Shaping a Minibinder for a Phage Capsid-Like Protein

A phenylalanine on one of the target's helices marks this site, amid a spread of alanines and valines. The target is a phage capsid-like C-terminal domain-containing protein from Actinomycetes, and the binder is a 94-residue miniprotein. Every structure and every effect on binding described here is predicted by computation, not measured.

Target sequence: MTVQRTTDTAFGWHPDEVTFAADDVVPQALVLQTSTVSGEIDGDQPALHVAFVTDAGQTGDGAKYVAEGATIDDEEAGLDEVLVHTKKIARLATLSNEQFRQAPTAARVAASFARDLVRKADASFLGDAANPTGLLHATGVTDASAPVDKSLDVLVDLLAELEVQGATPSAIVLDPLSWAAFRKLKVAETYNESLLGAGTTDAAPMLLSLPVLRSRFIPEHSGLVVDRTAIASAVGPVRVSQSEHAAFKADATVVKATWRIGWNLVRPERIGRFTVGDISGS

Starting binder: SFEETDDYDPDGRRRLRLRFAGKPPALFLIAVYLIARLKGFFLEFRDEEDGGEPGVRVEIIAPEPSPENDEIMELLRDMMRARAEEMRRRRARQ

The predicted pose of the binder on its target:
């Protein structure tokens, strides 16, 4: 069976683009690990409405006073919508045709695209000032009462306070230096081995039975406790294409990888924020 | 099952067709795309299910016959064969 060409453009037989589900290319991106993905971005939508479910366990929300002779209405689980602003993360590369004579070179470039998309997405998700606002700029978050110092008691108290606010904490996000400091804690009279992981295995980093996610975009000596239900997100596919403005230089091609994402911090009080003091004795 | 044909179309262009049982990693398919795109090859990825078994069909056509294009086609074929073998070994593990 003869295969049909994808397009006849100024670039000849080049396909316009290929697309992949975000989970297949960039599963480690923080927006995917710390939010509820509630919408799919189609094309270059600058914003979209996404659904989120309010918890039925909200105090006082479903209760009604019963007037004499009135019927009691059934409590309904809330389904609301929020507006999610989106932005495009992009990575361009100018590639010489000579560089791609070997499979390992192409594989390294593909991995570089994925890594760079994650890096840019995480920087945006944490640190952007607006549209959408990054988590580090969020207002109304629950602050720990003191820096974490010598023990995890402050974090235990923070988790309890978040649960009072209705949170279900799902992960802890730390700068790498603070994570290293926590790992240096000795098994001592004030420390429980299970707090850093399942016994002595190195299978996954854990703290207080929550996964630990490390990011260099978290300020030194600080961290976040996230509840994935507190953040509604929308994601598009990862797109790989040749640039519309291909280089005129001989034997070079401009390739583009893009990913459109958006989020709304719908319940900022369910996000915890803490700083890390002097944990080590060295 | 793994299927492969390596033949020529009526216009004399070399044509490679493969089907992966299961879905290869997306980073691998991106690498295949980059090689084919840079050399002006036609490339199509098609998701498919065969009796509830997920798979990916790949088709690649060189734009013209040449020794350079034959070498590139050999590279792409070897990459996809190696990936298919690795995927088969993982499924055989219990």
């Amino acid at each position: 069976m003869t295969v049909q060409r994808t397009t006849d453009t100024a670039f000849g037989w080049h396909p316009d683009e290929v697309t992949f589900a975000a989970d297949d290319v960039v599963p480690q991106a923080l927006v995917l690990q710390t939010s509820t993905v509630s919408g799919e971005i189609d094309g270059d939508q600058p914003a979209l409405h996404v659904a989120f479910v309010t918890d039925a366990g909200q105090t006082g929300d479903g209760a009604k006073y019963v007037a004499e002779g009135a019927t009691i209405d059934d409590e309904e689980a809330g389904l609301d919508e929020v507006l999610v602003h989106t932005k495009k993360i992009a990575r361009l590369a100018t590639l010489s045709n000579e560089q791609f004579r070997q499979a390992p070179t192409a594989a390294r470039v593909a991995a570089s695209f994925a890594r760079d998309l994650v890096r840019k997405a995480d920087a945006s998700f944490l640190g952007d000032a607006a549209n959408p606002t990054g988590l580090l700029h969020a207002t109304g978050v629950t602050d720990a009462s003191a820096p974490v110092d010598k023990s995890l008691d402050v974090l235990v108290d923070l988790l309890a306070e978040l649960e009072v606010q209705g949170a279900t904490p799902s992960a802890i996000v730390l700068d790498p230096l603070s994570w290293a400091a926590f790992r240096k804690l000795k098994v001592a009279e004030t420390y429980n081995e299970s707090l850093l992981g399942a016994g002595t295995t190195d299978a996954a980093p854990m703290l207080l039975s929550l996964p630990v996610l490390r990011s260099r975009f978290i300020p030194e000596h600080s961290g976040l406790v996230v509840d994935r239900t507190a953040i509604a997100s929308a994601v598009g596919p990862v797109r790989v294409s040749q640039s519309e403005h291909a280089a005129f230089k001989a034997d070079a091609t401009v390739v583009k990888a893009t990913w459109r994402i958006g989020w709304n911090l719908v319940r900022p009080e369910r996000i915890g924020r803490f700083t890390v003091g002097d944990i080590s004795g060295s | 099952s793994f299927e492969e044909t390596d033949d020529y179309d009526p216009d004399g262009r070399r044509r490679l067709r493969l089907r992966f049982a299961g879905k290869p990693p997306a980073l691998f398919l991106i690498a295949v795309y980059l090689i084919a795109r840079l050399k002006g090859f036609f490339l199509e990825f098609r998701d498919e299910e065969d009796g509830g078994e997920p798979g990916v069909r790949v088709e690649i056509i060189a734009p013209e016959p040449s020794p350079e294009n034959d070498e590139i086609m050999e590279l792409l074929r070897d990459m996809m064969r190696a990936r298919a073998e690795e995927m088969r070994r993982r499924r055989a593990r219990q």

The binder lays its first helix across the site, with its Leu34 and Leu38 against that phenylalanine, Phe100. Each mutant is made from, and compared with, the best design so far, called the reference.

What happens if the binder's first helix takes Ala26 to Leu and Ile35 to Leu? The pair is predicted to be very harmful. In the reference, Ala26 rests against target Phe20 and Asp24, and Ile35 against target Ala106. The mutant cannot be placed reliably on the target, and neither mutation can be blamed alone.

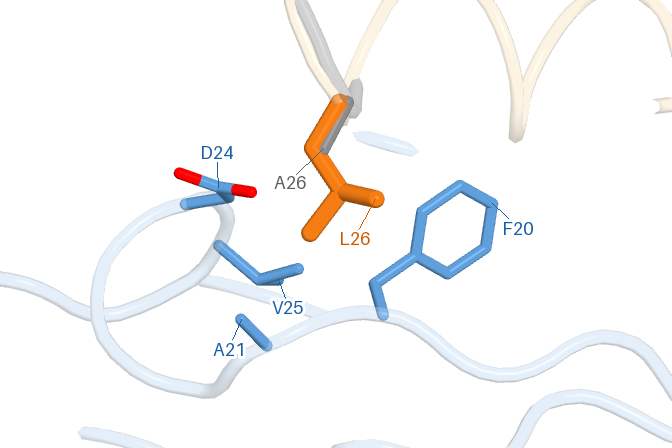
Ala26 to Leu, overlaid on the reference pose, with the old side chain gray, the new one orange, and target Phe20, Ala21, Asp24 and Val25 blue. Only one of the repeated predictions is pictured each time, with dashes for its possible hydrogen bonds; the text goes by what most predictions agree on, which may be fewer bonds.

How about Arg15 to Leu, on the second strand, with Leu34 to Gln? This mutant is less likely to bind, by the model. Position 15 makes no lasting contact either way. Leu34 touches target Phe100, Val109, Ala110, Phe113 and Val255; glutamine gains Leu95 but loses the last three. A polar amide probably suits this greasy pocket poorly.

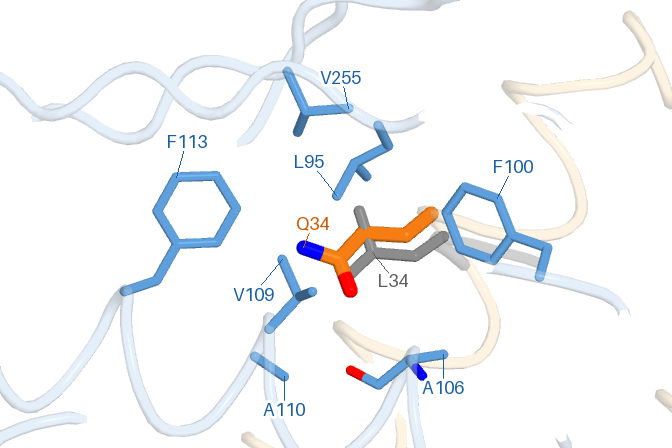
Leu34 to Gln among target Phe100, Val109, Phe113 and Val255.

What follows from Arg17 to Glu, also on the second strand, with Ala26 to Gln? Binding is predicted to weaken greatly. Position 17 stays off the target. Gln26 trades target Phe20 for Val25, and binder Ile30 loses target Val240, suggesting that the longer side chain shifts the helix.

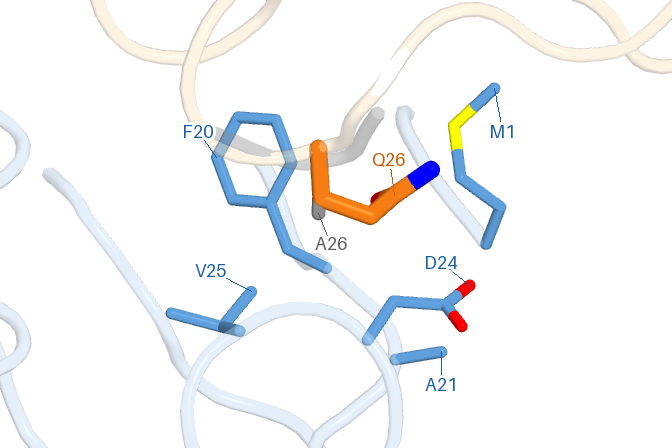
Ala26 to Gln beside target Phe20, Asp24 and Val25.

Suppose Ala26 to Leu comes with Asp9 to Ser, on the first strand? The predicted harm is large, and no dependable bound arrangement emerges. Asp9 has no steady hold on the target in the reference, so suspicion falls on the leucine, shared with the first mutant.

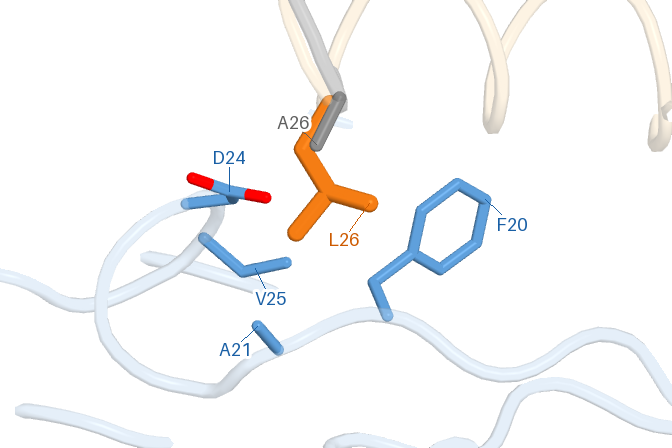
Ala26 to Leu, overlaid on the reference pose near target Phe20, Asp24 and Val25.

What of Lys39 to Phe, on the first helix, with Val56 to Arg, on the fourth strand? Together they are predicted to strengthen binding, and this mutant becomes the reference. Lys39 hydrogen-bonds to the backbone of target Asn97, whereas phenylalanine lies against Asn97, Phe100 and Arg101. Position 56 stays out of the interface, so the ring's broad packing is the likelier cause, though it is not tested alone.

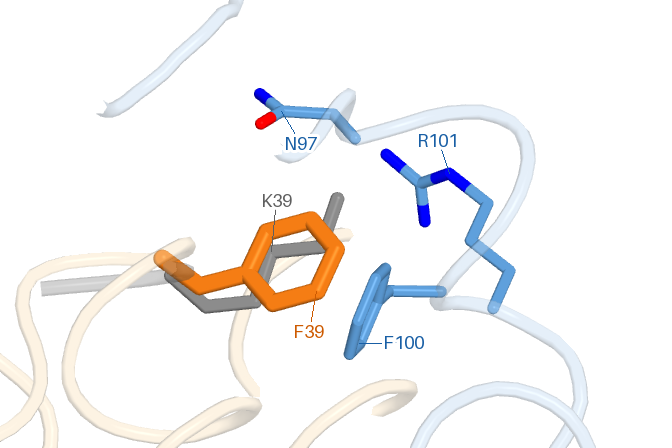
Lys39 to Phe with target Asn97, Phe100 and Arg101.

How does Arg13 to Gln, on the second strand, fare with Ala26 to Phe? By the model, this mutant is far less likely to bind. Neither residue at 13 has a steady contact here. Phe26 reaches target Val25 and Ala114 but leaves Phe20, while binder Ile30 loses target Val25. New contacts appear elsewhere, including a salt bridge from binder Arg37 to target Asp16, but they apparently do not compensate.

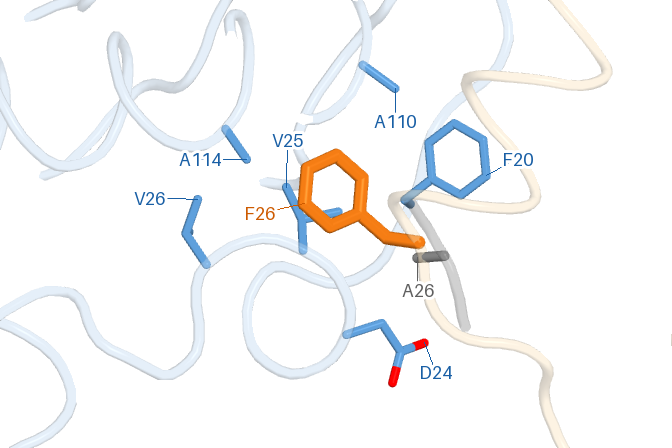
Ala26 to Phe near target Phe20, Asp24, Val25 and Ala114.

And Tyr33 to Trp, on the first helix, with Leu43 to Ile, on the third strand? The combination is predicted to be helpful, and both mutations join the reference. Tyr33 hydrogen-bonds to the backbone of target Asp16 and touches Val18, Val240 and Ser241. Tryptophan gives up the bond, keeps those three neighbours and spreads over Asp16 and Glu17. Position 43 loses only a faint brush with target Trp13 and Pro15. The wider ring plausibly covers this surface better, although the two mutations are never separated.

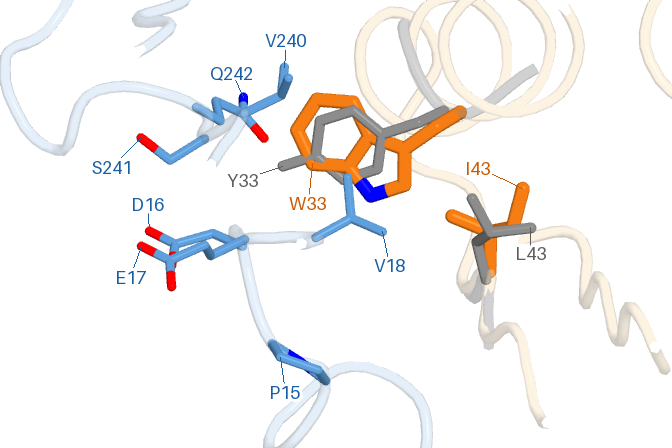
Tyr33 to Trp and Leu43 to Ile, with target Pro15, Asp16, Glu17, Val18 and Val240.

What would you expect from Leu27 to Gln and Glu68 to Thr, one on each helix? They are predicted to weaken binding. Leu27 only grazes target Val25, Ala110, Ala111 and Ala114, while glutamine settles against the last two, perhaps burying an amide without a partner. Position 68 still skims target Arg101, but binder Ile72 loses its contact there, so either mutation could contribute.

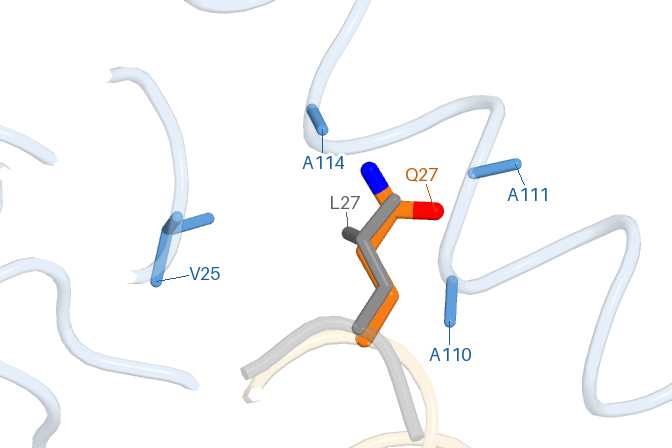
Leu27 to Gln facing target Val25, Ala110, Ala111 and Ala114.

What do Arg37 to His and Leu38 to His do to the first helix? They are predicted to be harmless but bring no gain, so the reference stands. Arg37 hydrogen-bonds to target Gln242; His37 bonds to the backbone of target Pro15 instead. His38 keeps target Phe100, loses Leu95 and hydrogen-bonds to Asn97 and Thr253. New polar bonds may offset the lost packing.

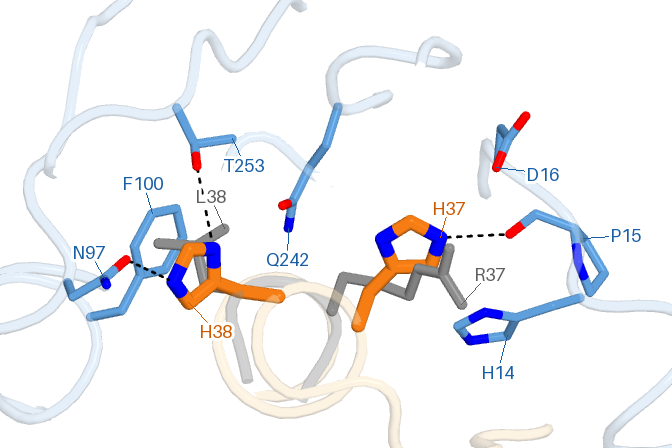
Arg37 to His and Leu38 to His, with target Pro15, Asn97, Phe100, Gln242 and Thr253.

What if Leu38 to His is paired with Arg19 to Gln, on the second strand? Predicted binding is about unchanged. Position 19 remains clear of the target, and His38 again bonds to target Asn97 and Thr253. Binder Leu34 loses its contact with target Phe100, which may be part of the price.

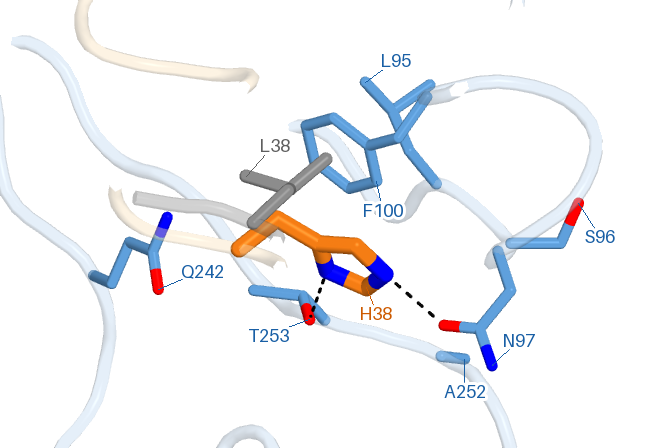
Leu38 to His among target Leu95, Asn97, Phe100 and Thr253.

And Leu38 to His with Glu44 to Arg, on the third strand? The model finds this mutant about as likely to bind as the reference. The charge reversal falls at a position with no stable target contact, and the histidine repeats its exchange of packing for hydrogen bonds.

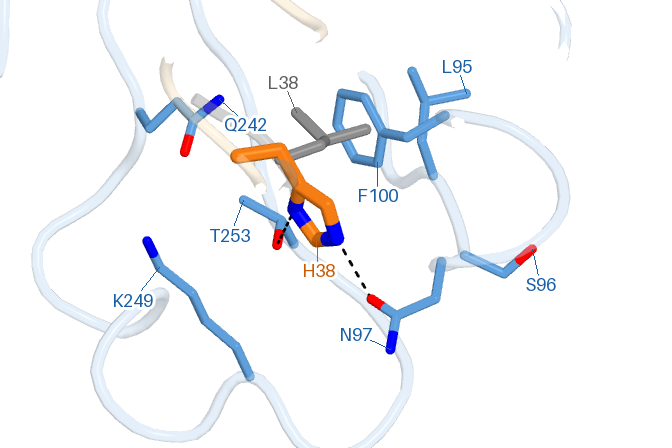
Leu38 to His with target Asn97, Phe100, Lys249 and Thr253.

Where does Leu38 to His lead with Phe42 to Glu, on that same strand? The pair is predicted to be neutral, and Leu38 stays in the reference. His38 behaves as before. Glutamate abandons the contacts of Phe42 with target Phe11 and His14, which suggests that they contribute little, at least alongside His38.

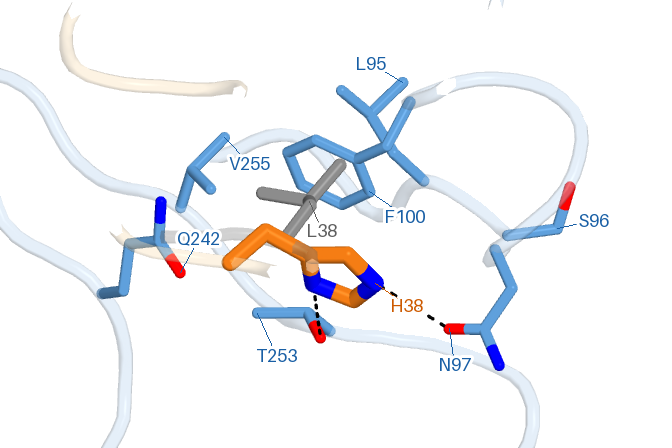
Leu38 to His near target Asn97, Phe100, Thr253 and Val255.

What comes of Ala26 to Asn with Glu68 to Trp? Binding is predicted to weaken sharply. Asn26 keeps target Phe20 and Asp24, adds Val25 and forms hydrogen bonds with Ala21 and Asp24. Trp68 leans on target Arg101, which binder Ile72 loses, and binder Phe42 and Ile61 leave target Phe11. These contacts do not readily explain so large a drop, but every mutant that enlarges position 26 has fared similarly.

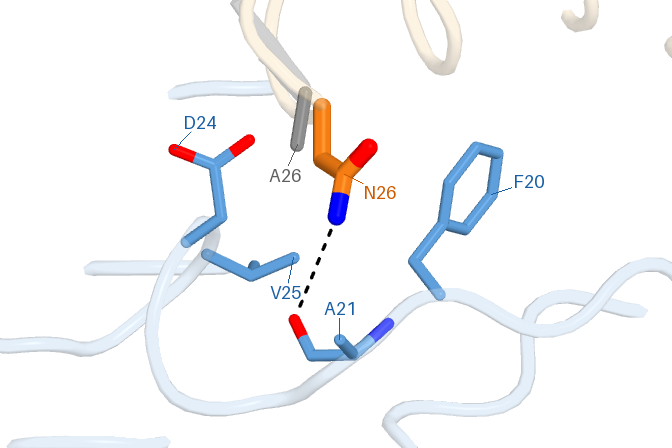
Ala26 to Asn beside target Phe20, Ala21, Asp24 and Val25.

How about Lys23 to Gln, in a loop, with Leu75 to Met, on the second helix? The mutations are predicted to make little difference, and neither is kept. Position 23 does not engage the target. Leu75 touches target Arg101 and Ala103; methionine, also nonpolar, holds only Ala103, which seems to suffice.

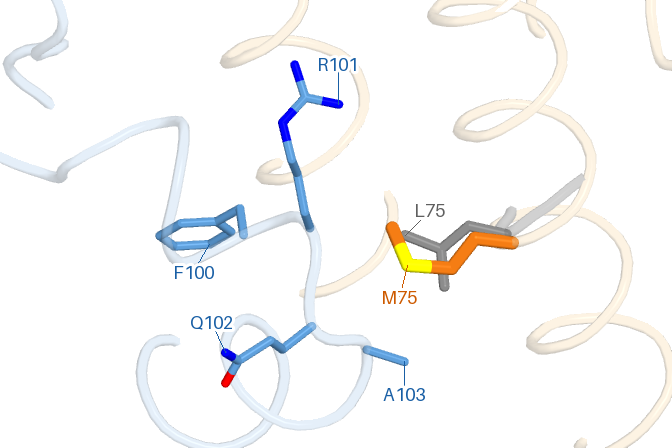
Leu75 to Met with target Phe100, Arg101, Gln102 and Ala103.

The best design overall carries Tyr33 to Trp, Lys39 to Phe, Leu43 to Ile and Val56 to Arg. By the model it is far more likely to bind than the starting binder, and its interface is predicted with confidence.

Final binder: SFEETDDYDPDGRRRLRLRFAGKPPALFLIAVWLIARLFGFFIEFRDEEDGGEPGRRVEIIAPEPSPENDEIMELLRDMMRARAEEMRRRRARQ

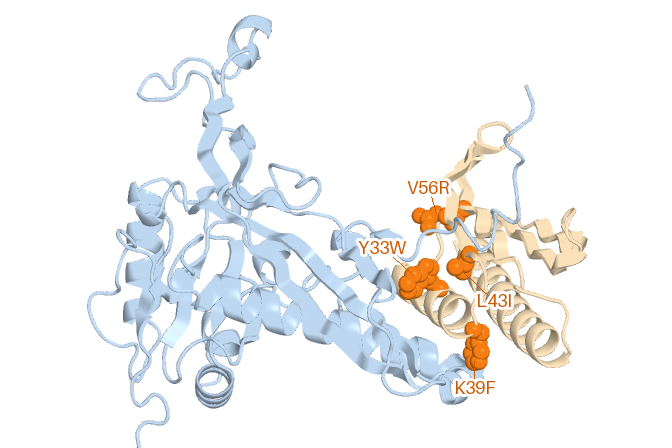
The whole final complex, with the target pale blue, the binder pale orange and the side chains that differ from the start as orange spheres.

So what does this target want? The predictions favor a binder helix with a largely nonpolar face: Ile30 against target Phe20, Val25, Ala110 and Val240, and Leu34 in the pocket of target Phe100, Val109, Phe113 and Val255. They also favor broad rings on that helix, Trp33 over target Val18 and Val240 and Phe39 against target Phe100 and Arg101, although each arrives with a companion mutation.

There is predicted latitude at binder position 38, which accepts leucine or a hydrogen-bonding histidine, and in the pairings tried, His37, Glu42 and Met75 are tolerated. The predictions argue against glutamine at 34 and, less certainly, at 27. Above all, they favor keeping Ala26 small beside target Phe20 and Asp24: every mutant with a larger residue there, whether polar or nonpolar and whatever its second mutation, is predicted to be much less likely to bind.